Shaping a nanobody against Centrin 4

The starting design is a 118-residue nanobody that rests its three CDR loops and part of its framework against a largely helical surface of Centrin 4.

Target sequence: MASSHRTTLDQWKKKAAKVELNDTQKQEIKEAFDLFDIDGSGTIDLKELKIAMRALGFEPKKEEVKQLITEIDKEGTGTICFEDFFAIMSIKMEMLDEADRDGDGEINEEEFLKMMRKTSLY

Starting nanobody: EVQLVESGGGLVQPGGSLTLSCAASGFTFSIYLMAWYRQAPGKKRELVAGILTSGSTVYMDSVKGRFTISRDNAKNSVYLQMNSLRAEDTAVYYCAALNYRNPDEAYWGQGTLVTVSS

Modelled complex:
Amino acid sequence: MASSHRTTLDQWKKKAAKVELNDTQKQEIKEAFDLFDIDGSGTIDLKELKIAMRALGFEPKKEEVKQLITEIDKEGTGTICFEDFFAIMSIKMEMLDEADRDGDGEINEEEFLKMMRKTSLY
Amino acid sequence: EVQLVESGGGLVQPGGSLTLSCAASGFTFSIYLMAWYRQAPGKKRELVAGILTSGSTVYMDSVKGRFTISRDNAKNSVYLQMNSLRAEDTAVYYCAALNYRNPDEAYWGQGTLVTVSS
């Protein structure tokens, strides 16, 4: 049962709303989701989250996926909707773009997890 | 008018190989993501492998390293090379085409049966 007015996922969506993605990035996120949304319901099985992220070029570790699922699936439905998927991928893509400007070209998993935990604690 | 026609299915022994082909017509092939799905008896249809319009590929863990998806936009075709086949790969395999801009216009082939049996 939720005990807070704001959820961690709501905070992630607010952060994602400030991310500016180009049309190619938006298309890639939608295409990755659509591979798993076979019935067009607008949701995909959380068992597929790791592989959907791979379609976007991310290689999340088991700990990262586990923590994301914990925050997404508070009600135990076992699914993620496109809006939530888009928000999370938008944040990851912004982090990757910043790493590219620094010439690294890679997101450290530990740094991503810390950022997602800080966002949820706000 | 839109057609996706799979071919290449059949009976094969464990450890064997098959190449599935899917020939597309009736739409602008290059702007669609293409994928192979499969459905075993009594199971839900599941993704096997996908290839995005960008050319990026994705594979389910159960087939990664054994299967290779590819596409040829000049021939309007998508392929699935299946190596080291196992009994659990037995299923009807479907070719699908999806368009980011019109997700309700997903197209499916009729399916081709792959049976892996000793």

Numbering runs sequentially along each chain, without an antibody scheme. The binder's Leu33, Leu52 and Thr53 gather around target Glu31. In the framework, Tyr37, Leu47 and Trp108 cover the target's hydrophobic Leu35, Phe36 and Ile38, while Asp61 forms a salt bridge with target Arg54. Each step is compared with the incumbent, the best design so far. All structures and binding effects are computed estimates that experiments would have to confirm.

Step 1 is p.Leu52Asp + p.Ser54Arg in CDR2, where leucine rests against target Glu31 and serine grazes Glu28. In the prediction, the pair severely compromises binding. No reliable placement emerges. Aspartate may be repelled by Glu31, though its effect cannot be separated from the arginine's.

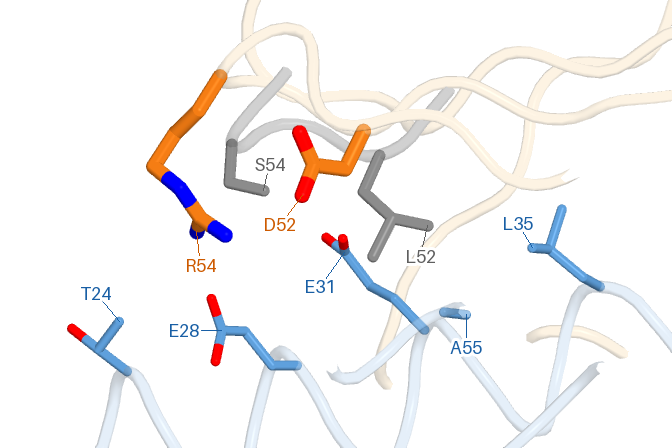
The p.Leu52Asp + p.Ser54Arg variant on the earlier pose, with old side chains gray, new ones orange, and target residues including Glu28, Glu31 and Leu35 blue. Only one of the repeated predictions is pictured each time, with dashes for its possible hydrogen bonds; the text goes by what most predictions agree on, which may be fewer bonds.

Step 2, p.Asp104Gly, changes a CDR3 residue with no stable target contact. The variant's predicted affinity is higher, and it becomes the incumbent. Glycine makes no stable contact either, so contacts do not explain the gain. It may relax the loop or remove an unwelcome charge near an acidic surface.

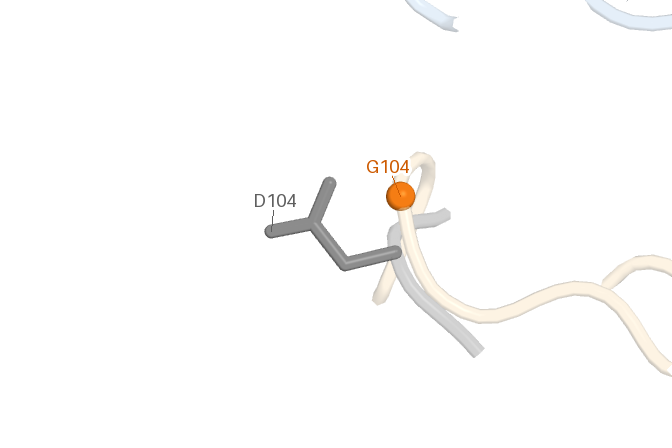
The p.Asp104Gly site, with no target residue close enough to draw.

Step 3 examines p.Thr53Gly + p.Val58Thr in CDR2. Thr53 hydrogen-bonds to target Gln27 and Glu31, and Val58 leans on target Ala55. Computed binding is greatly diminished, and the binder's position becomes uncertain. One possible cause is that glycine lacks threonine's hydrogen-bonding hydroxyl.

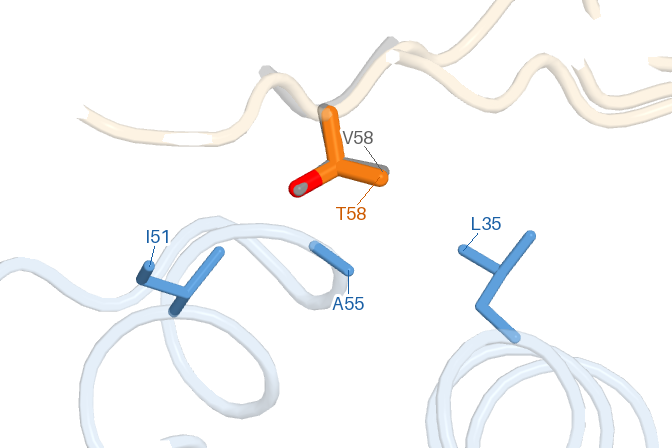
The p.Val58Thr substitution on the earlier pose, beside target Leu35, Ile51 and Ala55.

Step 4 makes p.Val58Thr alone, again replacing the valine against target Ala55. According to the prediction, this variant binds better, and it is carried forward. Threonine keeps valine's branched shape but adds a hydroxyl, hydrogen-bonding to the backbone of target Ile51 while contacting Ile51, Arg54 and Ala55. Binder Ser56 and Tyr59 gain hydrogen bonds to target Ala55 and Arg54 respectively, although binder Met60 loses its hydrophobic contacts. By inference, the previous setback depends on Gly53.

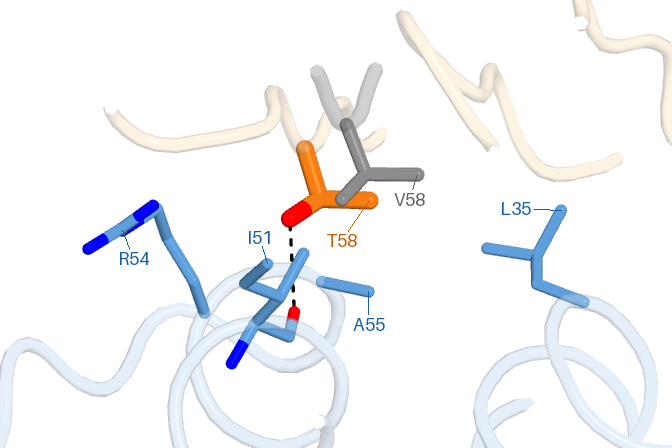
The p.Val58Thr substitution among target Leu35, Ile51, Arg54 and Ala55.

Step 5, p.Leu52Ile, swaps the leucine against target Glu31 for its isomer. This variant is expected to bind far less tightly than the incumbent, and it has no dependable pose. Isoleucine is just as hydrophobic but branches nearer the backbone, so shape probably matters here.

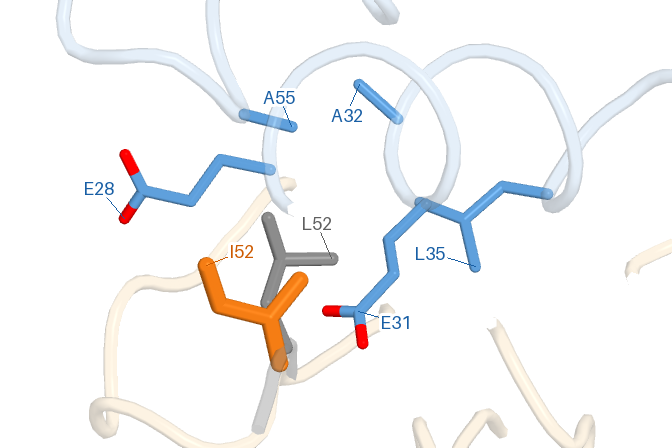
The p.Leu52Ile substitution on the earlier pose, near target Glu31, Leu35 and Ala55.

Step 6 is p.Gly104Tyr, at a glycine that now brushes the target loop of Ile38, Asp39 and Gly40. Modelled binding is sharply down, with no convincing arrangement of the complex. A large ring may crowd that loop, or CDR3 may need glycine's backbone freedom.

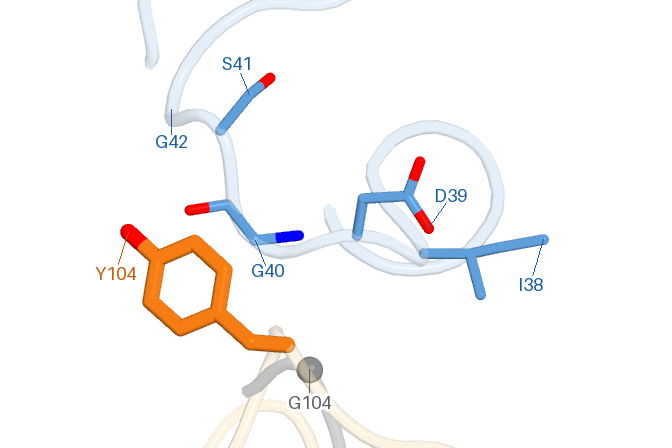
The p.Gly104Tyr substitution on the earlier pose, beside target Ile38 through Gly42.

Step 7, p.Tyr100Gln, replaces a CDR3 ring lying against target Gln27 and Lys30. In the calculation, it appears to weaken binding. Yet glutamine hydrogen-bonds to target Gln27 and Glu31 and, through its backbone, to Lys30. Surface hydrogen bonds compete with water, so they may not repay the loss of broad aromatic packing.

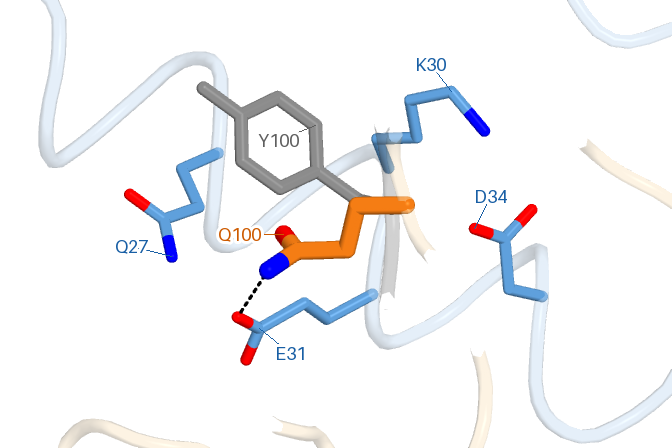
The p.Tyr100Gln substitution with target Gln27, Lys30, Glu31 and Asp34.

Step 8, p.Thr58Met + p.Tyr100Asn, removes both the hydroxyl bonded to target Ile51 and the ring against Gln27 and Lys30. Predicted affinity is much lower than the incumbent's. Methionine reaches target Leu35, Phe36, Ile51 and Ala55, but the hydrogen bonds gained in step 4 disappear, and the short asparagine only skims the target. Either loss could contribute.

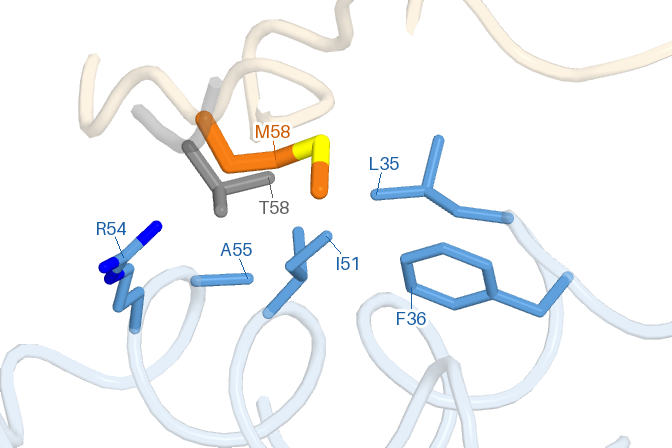
The p.Thr58Met substitution among target Leu35, Phe36, Ile51, Arg54 and Ala55.

Step 9 examines p.Thr53Ser + p.Leu98Ser. Thr53 bonds to target Gln27 and Glu31, while Leu98 in CDR3 now hardly reaches target Asp34. Computed binding is enhanced, and both substitutions join the incumbent. Ser53 preserves the hydrogen bonds, suggesting that the hydroxyl matters more than threonine's methyl. Ser98 and binder Ala106 settle against target Ile38, perhaps because a smaller residue lets CDR3 approach. Neither substitution can be credited alone.

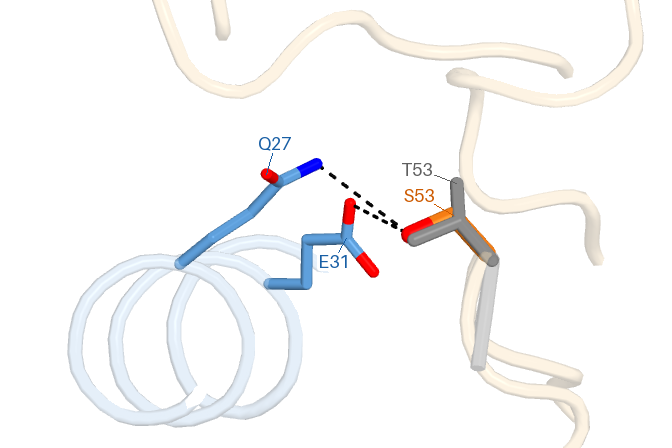
The p.Thr53Ser substitution with target Gln27 and Glu31.

Step 10, p.Asn99Ser, alters a CDR3 residue with no persistent target contact. The variant is predicted to bind about as well as the incumbent, which stays. Serine also finds no lasting partner, consistent with a position that contributes little directly.

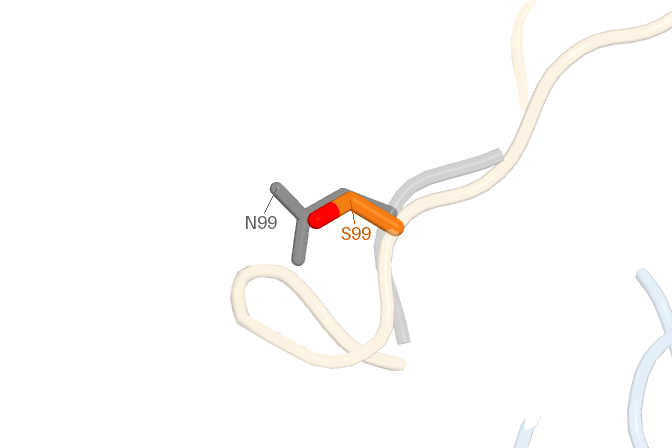
The p.Asn99Ser site, with no target residue close enough to draw.

Step 11 tries p.Leu52Ile in the present incumbent, whose Leu52 touches target Glu31, Leu35 and Ala55. Once more the variant is expected to bind far less tightly, and it cannot be placed reliably. The same result in two backgrounds strengthens the inference that this niche fits leucine's shape.

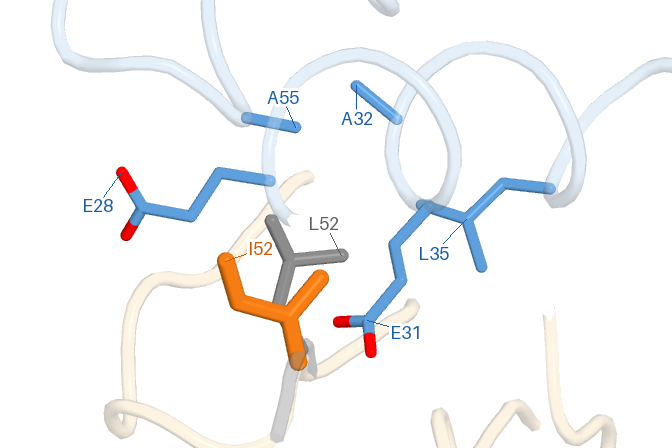
The p.Leu52Ile substitution on the earlier pose, near target Glu31, Ala32, Leu35 and Ala55.

Step 12, p.Leu33Ile, makes the same exchange in CDR1, where leucine lies against target Glu31. Modelled binding is essentially flat, and the substitution is not kept. Isoleucine additionally touches target Asp34 and Leu35, but binder Leu47 loses Leu35 and binder Ser54 loses its packing against Glu28. The gains and losses may cancel.

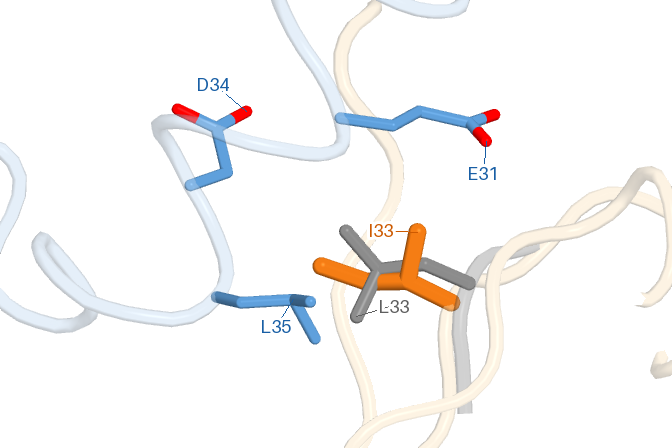
The p.Leu33Ile substitution with target Glu31, Asp34 and Leu35.

Step 13, p.Leu33Trp, replaces that same leucine beside target Glu31. In the prediction, it badly impairs binding and leaves no trustworthy pose. A space that accepts leucine or isoleucine is probably too small for tryptophan's double ring.

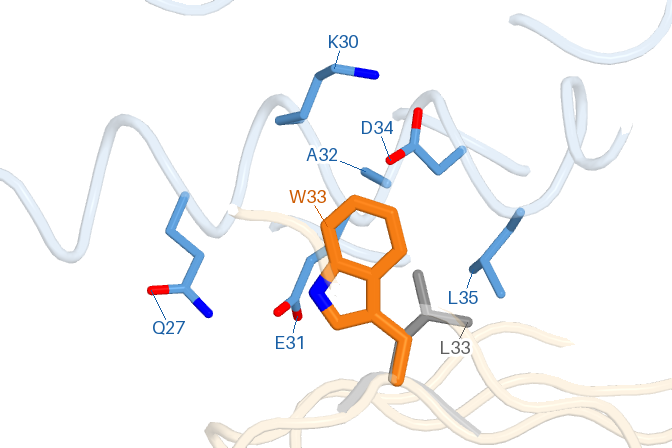
The p.Leu33Trp substitution on the earlier pose, near target Lys30, Glu31, Asp34 and Leu35.

Step 14, p.Gly104Asp, restores the original residue where glycine skirts target Ile38, Asp39 and Gly40. Predicted affinity is much lower, and the binding arrangement is unresolved. Repulsion from Asp39 is plausible, but neutral tyrosine also fares poorly, so a need for smallness or flexibility explains both better.

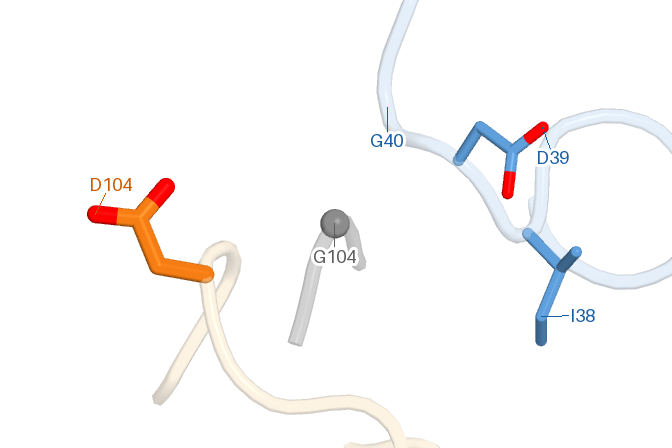
The p.Gly104Asp substitution on the earlier pose, beside target Ile38, Asp39 and Gly40.

Step 15 examines p.Pro103Leu, at a CDR3 proline in glancing contact with target Lys30, Asp34 and Ile38 through Gly40. Computed binding is greatly reduced. Leucine holds no consistent contact. Proline restricts the backbone, so its role may be to shape the loop alongside Gly104.

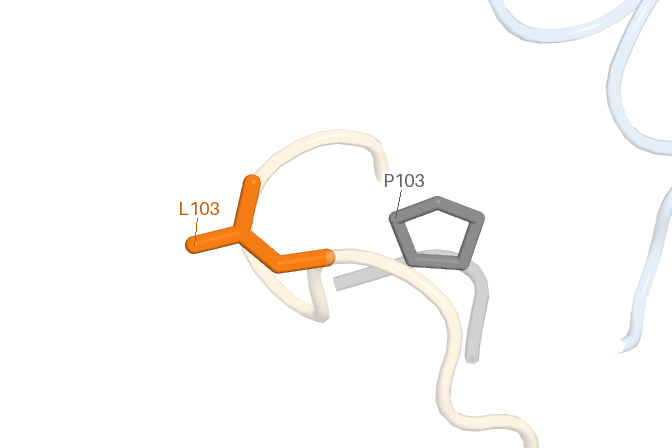
The p.Pro103Leu site, with the old binder laid onto the new pose and no target residue close enough to draw.

Step 16, p.Leu33Tyr + p.Pro103Leu, changes both the leucine against target Glu31 and that lightly touching proline. According to the prediction, the variant binds far worse, with no credible placement. Tyrosine may crowd the site, as proposed for tryptophan, but p.Pro103Leu is damaging by itself, so tyrosine's share is unknown.

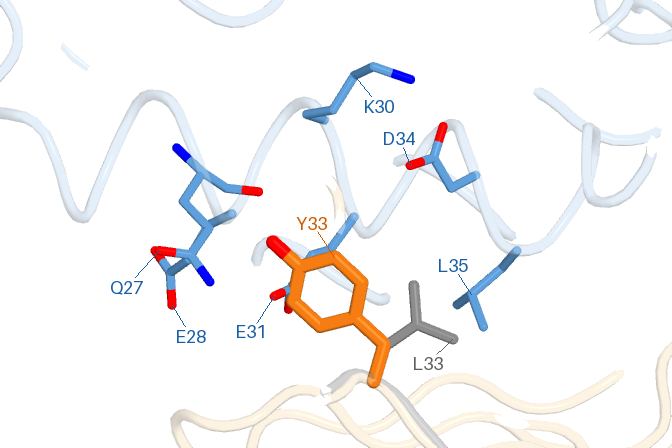
The p.Leu33Tyr substitution on the earlier pose, near target Lys30, Glu31, Asp34 and Leu35.

The best design overall is the incumbent from step 9, carrying p.Thr53Ser + p.Val58Thr + p.Leu98Ser + p.Asp104Gly. It is predicted to bind far better than the start, with a confidently modelled interface.

Final sequence: EVQLVESGGGLVQPGGSLTLSCAASGFTFSIYLMAWYRQAPGKKRELVAGILSSGSTTYMDSVKGRFTISRDNAKNSVYLQMNSLRAEDTAVYYCAASNYRNPGEAYWGQGTLVTVSS

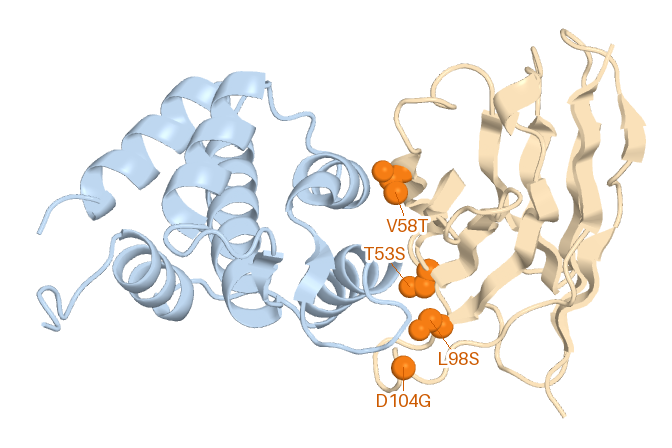
The whole final complex, with the target pale blue, the binder pale orange and side chains that differ from the start as orange spheres.

Against the target helix bearing Gln27 and Glu31, the predictions favor a binder with leucine at 52, a small hydroxyl side chain at 53, tyrosine at 100 and a medium aliphatic residue at 33. They favor threonine at 58, which combines packing with a hydrogen bond to the backbone of target Ile51. The binder's Tyr37, Leu47, Ala106 and Trp108 cover the hydrophobic patch and its Asp61 pairs with target Arg54, though none of these is varied. Ser98 adjoins that patch, with support only in combination with Ser53.

In CDR3, the predictions favor Pro103 and Gly104 despite their slight contact with the target. They argue against isoleucine at 52, tryptophan at 33 and trading the ring at 100 for an amide. Less certainly, because the evidence comes from paired substitutions, they also discourage an acid at 52 and losing the hydroxyl at 53.